Target, a bacterial riboflavin kinase: MSDWIQVKGSVKKGHGVASGKSGDPRFPKGTIAMQKPLFAEQGLDISGYFLGTINVSIYPYRYEIEKPKYTFRDIKWAKEEPAEDFSFFDCRIILNSGEKFEGLVYYPHPETKPEHFQEPEVLEIMTPFIQDLKYEDEVVLELDRRQIEIHKS

Starting binder, a nanobody: QVQLQESGGGLVQAGGSLRLSCAAAGRTFSIKMMGWFRQAPGKEREFVGTMQLVDDNTYYADSVKGRFIISRDNAKNTVYLQMNSLKPEDTAVYYCAASEDQGNPGRDYDYWGQGTQVTVSS

Numbering runs sequentially along each chain, not by an antibody scheme. The site is mostly loops, including target Phe50 and Leu51 and the stretch from Thr127 to Tyr135, with Thr53 and Ile54 on a strand. The binder's CDR2, Met33 of CDR1 and framework Phe47 gather around target Phe50 and Phe129, while CDR3 follows the stretch toward Tyr135. Every structure and outcome here comes from computation, with nothing measured in an assay. Each step edits the current lead, the best design up to that point.

Step 1. How would Gln52→Ile change the binder's engagement with the target?

Result: It weakens predicted engagement. In CDR2, Gln52 rests against target Phe50 and Leu51 and hydrogen-bonds to the Leu51 backbone. Isoleucine has no polar side-chain group and keeps only the Phe50 contact, so losing hold of Leu51 is the likely cost.

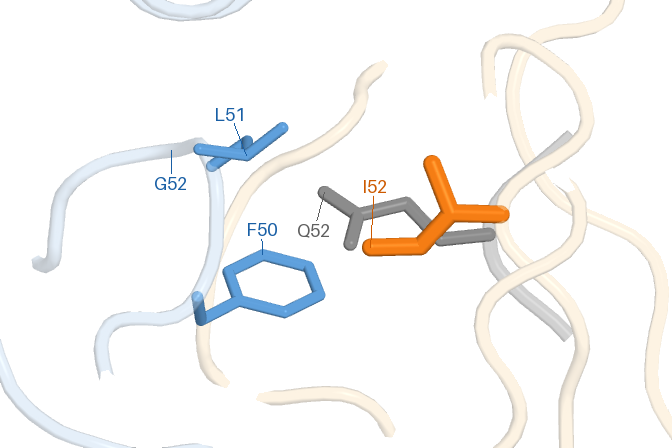
Gln52→Ile beside target Phe50 and Leu51, with the old side chain gray, the new one orange and target residues blue. Dashes in these pictures mark polar contacts in a single prediction; only those that persist from model to model count as bonds in the text.

Step 2. Does Val54→Pro affect how the binder binds the target?

Result: It doesn't appear to in the prediction. Val54 of CDR2 lies against target Lys29 and Ala33, whereas proline only grazes Pro28 and Lys29. The valine's contacts seem to contribute little, but the current lead stays as it is.

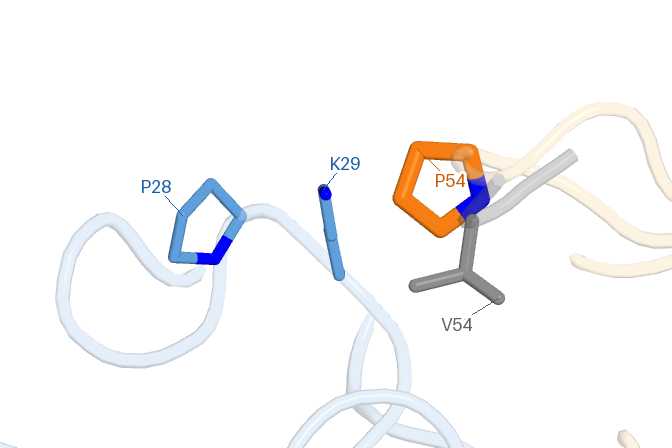
Val54→Pro near target Pro28 and Lys29, with the old binder laid onto the new pose.

Step 3. Does Gly106→Tyr help or hurt?

Result: It hurts predicted binding. Gly106 in CDR3 lightly touches target Phe129, Ile130, Gln131 and Leu133. Tyrosine, for all its size, merely brushes Gln131 and Leu133. Binder Asp101 gains a hydrogen bond to target Ser19, but the ring may keep the loop from settling close.

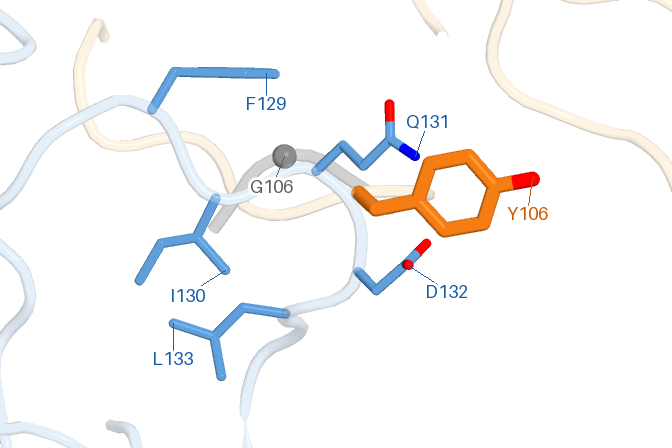
Gly106→Tyr alongside target Phe129 through Leu133.

Step 4. Is binding preserved, improved or reduced following Gly103→Thr?

Result: Preserved, as modelled. This CDR3 glycine skims target Phe50 and Thr53, and threonine makes similarly faint contact with Phe50 and Tyr135. A new hydrogen bond from binder Gln102 to the target's Ser19 backbone brings no evident gain, and the edit is not kept.

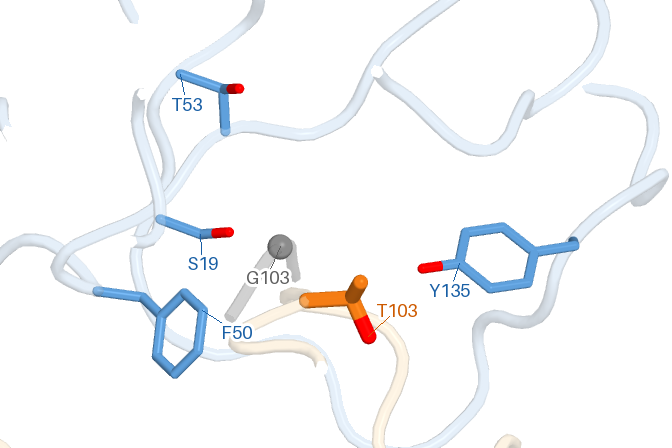
Gly103→Thr with target Ser19, Phe50, Thr53 and Tyr135.

Step 5. If the binder carried Pro105→Arg, would its binding get stronger?

Result: Yes, it is predicted to, and this becomes the current lead. The CDR3 proline lies against target Leu133, Lys134 and Tyr135; arginine retains Leu133 and Tyr135. Binder Gly106 gains a backbone hydrogen bond with target Gln131, and binder Gln102 bonds to the target's Ser19 backbone, though binder Asp110 loses its salt bridge to target Lys13. Removing proline's rigid ring may let the neighboring backbone pair with the target.

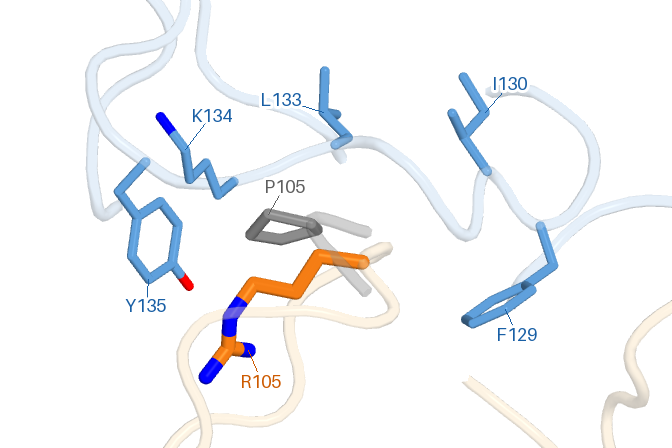
Pro105→Arg next to target Leu133, Lys134 and Tyr135.

Step 6. How would Gly106→Leu change engagement with the target?

Result: It greatly weakens computed engagement. Leucine makes side-chain contact with target Phe129 and Gln131, but glycine's backbone hydrogen bond with Gln131 disappears. A close backbone approach appears to be worth more here than added nonpolar surface.

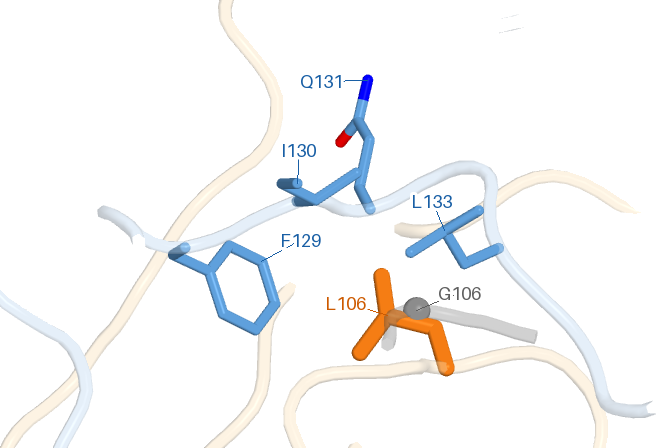
Gly106→Leu with target Phe129, Ile130, Gln131 and Leu133.

Step 7. Does Thr50→Arg affect binding?

Result: It seems to: predicted binding weakens sharply. Thr50 in CDR2 sits against target Phe129. A long, charged side chain may fit poorly by that ring, but the variant cannot be placed reliably, so there are no new contacts to confirm the idea.

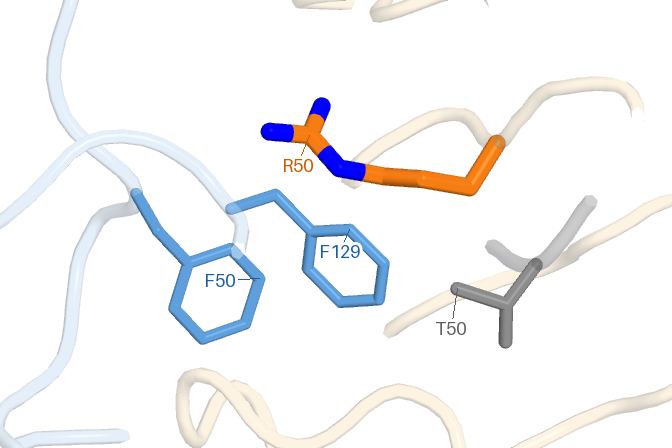
Thr50→Arg with target Phe50 and Phe129.

Step 8. Does Arg107→Gly help or hurt?

Result: Neither, by the prediction. In the current lead, this CDR3 arginine leans on target Asp132 and Lys134, while glycine scarcely reaches Leu133. The salt bridge between binder Asp110 and target Lys13 returns, perhaps offsetting the loss. The arginine looks dispensable, although the edit is not carried forward.

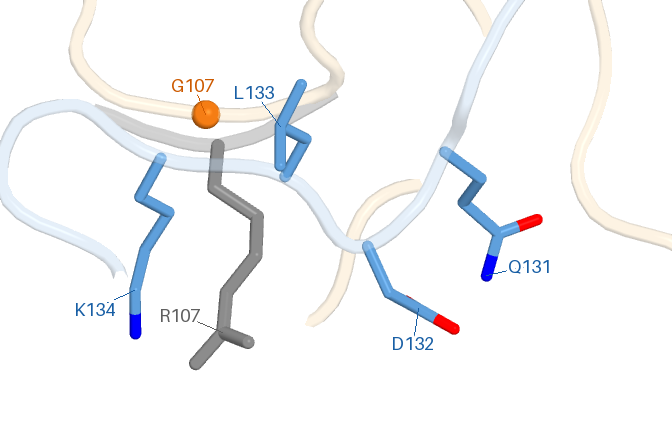
Arg107→Gly beside target Gln131 through Lys134.

Step 9. Is binding preserved, improved or reduced following Asn104→Glu?

Result: Greatly reduced, as modelled. Asn104 of CDR3 nestles among target Phe50, Ile54 and Phe129, hydrogen-bonding to Thr127 and the backbones of Pro128 and Ile130. Glutamate retains only the Ile54 contact, and losses elsewhere include binder Gly106's bond with target Gln131. An amide both donates and accepts hydrogen bonds; a longer, charged side chain that only accepts them probably cannot satisfy this niche.

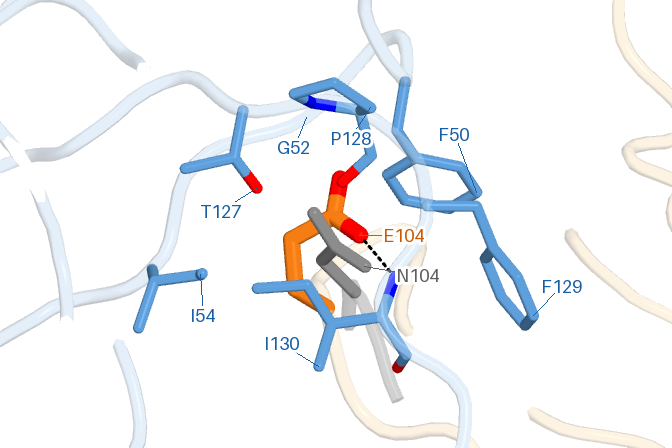
Asn104→Glu with target Phe50, Ile54 and Thr127 through Ile130.

Step 10. If the binder carried Asn104→Arg, would its binding get stronger?

Result: No, it is expected to weaken greatly instead. Arginine gives up the asparagine's contacts, touching target Tyr135 and bonding to the Lys12 backbone. It can donate hydrogen bonds, but its length and charge seem unsuited to the original niche.

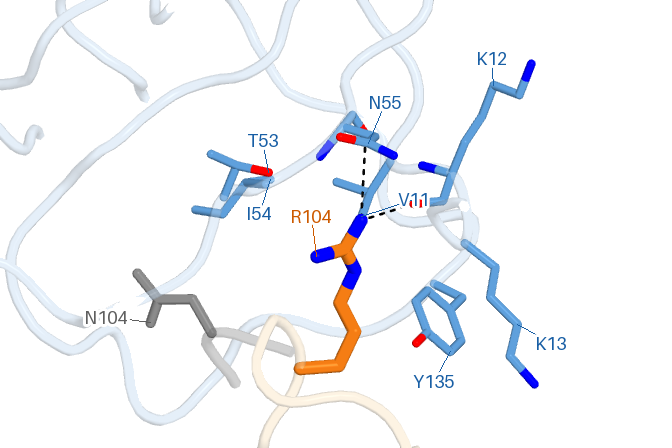
Asn104→Arg with target Lys12, Thr53, Ile54 and Tyr135.

Step 11. How would Arg107→Leu change engagement with the target?

Result: It strengthens predicted engagement and joins Arg105 in the current lead. Leucine keeps contact with target Asp132 and trades Lys134 for Leu133. The backbones of binder Leu107 and Gly106 both hydrogen-bond with target Leu133, and binder Asp110 regains its salt bridge to target Lys13. That bridge also returns with glycine at 107, for no net gain, so nonpolar contact and backbone pairing are the likelier explanation.

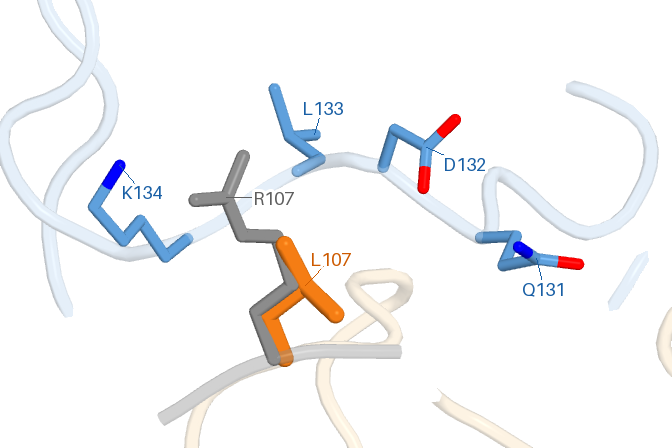
Arg107→Leu beside target Asp132, Leu133 and Lys134.

Step 12. Does Gly106→Tyr affect binding when made on this current lead?

Result: It seems to: computed binding falls steeply. Glycine now forms backbone hydrogen bonds with target Ile130, Gln131 and Leu133, and tyrosine replaces them with simple contact against Gln131. Binder Asn104 also loses its bonds to the backbones of target Thr53 and Thr127. The penalty exceeds that in step 3, plausibly because there is more pairing to disrupt.

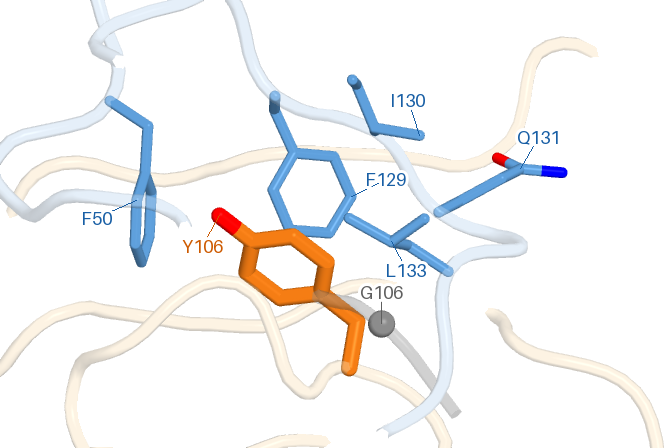
Gly106→Tyr with target Phe129, Ile130, Gln131 and Leu133.

Step 13. Does Asp108→Met help or hurt?

Result: It hurts, in the prediction. Either residue at this CDR3 position lies against target Lys134 and Tyr135, but only aspartate hydrogen-bonds to the Tyr135 backbone. Binder Arg105, Gly106 and Asp110 also lose polar links to target Tyr135, Leu133 and Lys13, respectively, suggesting that aspartate helps position the surrounding loop.

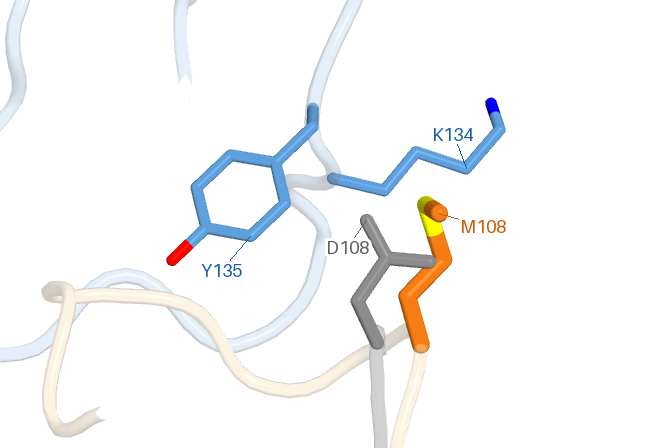
Asp108→Met next to target Lys134 and Tyr135.

Step 14. Is binding preserved, improved or reduced following Asn104→Asp?

Result: Predicted binding is much reduced. Aspartate abandons the asparagine's network around target Thr127 to Ile130, instead touching and hydrogen-bonding to Tyr135, and neighboring CDR3 contacts rearrange. The two side chains are nearly the same size, so the new charge or the missing hydrogen-bond donor is probably responsible.

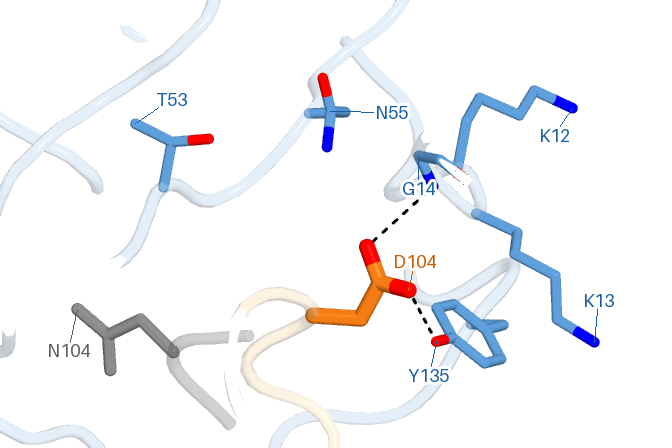
Asn104→Asp near target Lys13, Thr53 and Tyr135, with the old binder laid onto the new pose.

Step 15. If the binder carried Gln102→Glu, would its binding get stronger?

Result: Yes, modelled binding gets stronger, and the edit enters the current lead. Both residues at this CDR3 position only brush target Gly30, Phe50, Leu51 and Gly52, with a faint touch shifting from Lys29 to Ser19. These contacts do not explain the gain. Longer-range attraction to the site's lysines is one possibility.

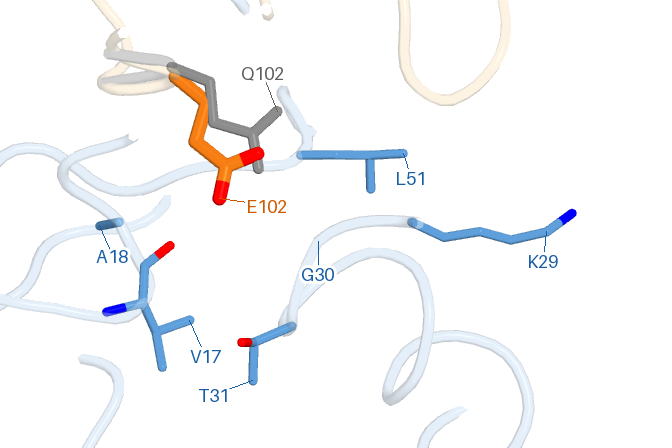
Gln102→Glu near target Lys29, Gly30 and Leu51.

Step 16. How would Gln52→Met change engagement with the target?

Result: It weakens predicted engagement by a wide margin. Methionine preserves contact with target Phe50 and Leu51 but loses the hydrogen bond to the Leu51 backbone. Binder Tyr59 picks up a bond to that backbone, while binder Gly106 loses its bond with target Ile130. Together with step 1, this suggests that nonpolar contact cannot replace glutamine's amide.

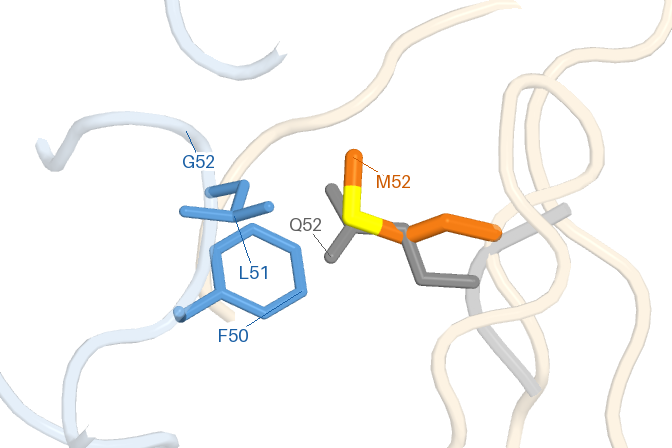
Gln52→Met beside target Phe50, Leu51 and Gly52.

Step 17. Does Gly103→Trp affect binding?

Result: It seems to: computed binding becomes far weaker. Where glycine makes only light contact, tryptophan presses against target Lys13, Thr53 and Tyr135. Meanwhile, binder Asp101 loses close contact with target Tyr135, as does binder Arg105 with target Leu133 and Lys134. Since threonine is tolerated in step 4, the likely problem is bulk that displaces neighbors.

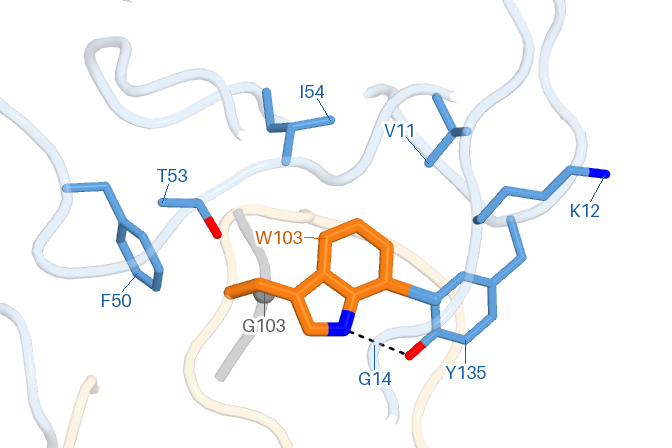
Gly103→Trp with target Phe50, Thr53, Ile54 and Tyr135.

Step 18. Does Asn104→Ile help or hurt?

Result: It badly hurts predicted binding. Isoleucine loses the asparagine's hydrogen bonds and lies against target Tyr135, while binder Arg105 shifts onto target Phe50, Ile54 and Ile130. Despite its nonpolar walls, the niche seems to need a partner for its polar groups.

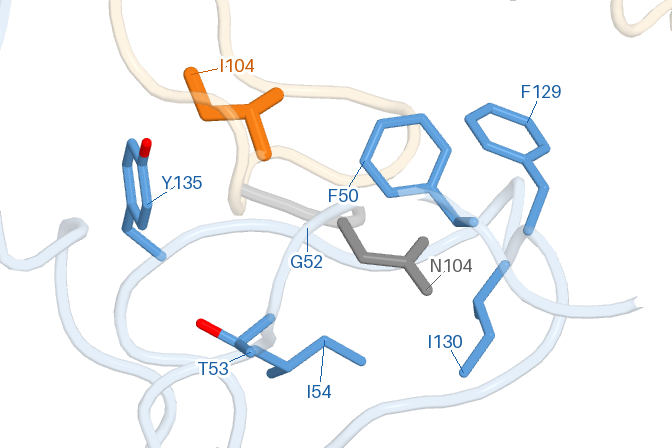
Asn104→Ile with target Phe50, Ile54, Phe129 and Tyr135.

The best design overall carries Gln102→Glu + Pro105→Arg + Arg107→Leu. It is predicted to bind far better than the starting nanobody, with a confidently modelled interface.

Final sequence: QVQLQESGGGLVQAGGSLRLSCAAAGRTFSIKMMGWFRQAPGKEREFVGTMQLVDDNTYYADSVKGRFIISRDNAKNTVYLQMNSLKPEDTAVYYCAASEDEGNRGLDYDYWGQGTQVTVSS

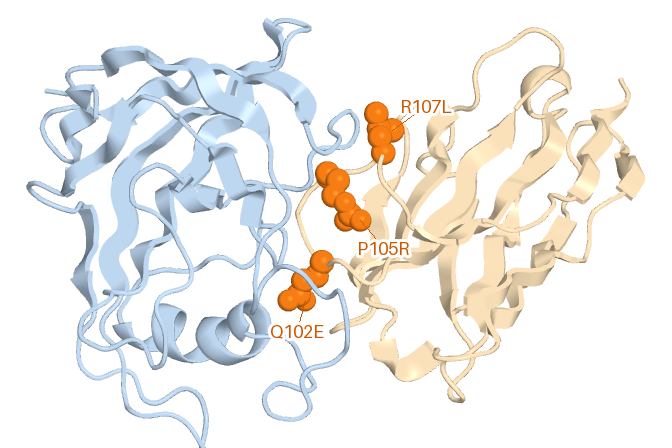
The whole final complex, with the target pale blue, the binder pale orange and the side chains that differ from the start as orange spheres.

The predictions favor a binder whose CDR3 backbone pairs closely with target Ile130, Gln131 and Leu133. On the binder, that means Asn104 as a compact, neutral hydrogen-bonding anchor, arginine over proline at 105, glycine at 106, and nonpolar leucine at 107. Binder Asp108 and Gln52 add hydrogen bonds to the backbones of target Tyr135 and Leu51, and glutamate is favored at binder position 102 for reasons that remain unclear. Target Phe50 and Phe129 are covered by the binder's small Thr50 together with Met33, Phe47 and Tyr59, though the last three are untested.

The same predictions argue against charged or nonpolar replacements for binder Asn104, bulky side chains at 103 or 106, arginine at 50, and nonpolar substitutes at 52 or 108. Above all, they favor preserving hydrogen bonds to the target's backbone and adding nonpolar contact only where those bonds survive.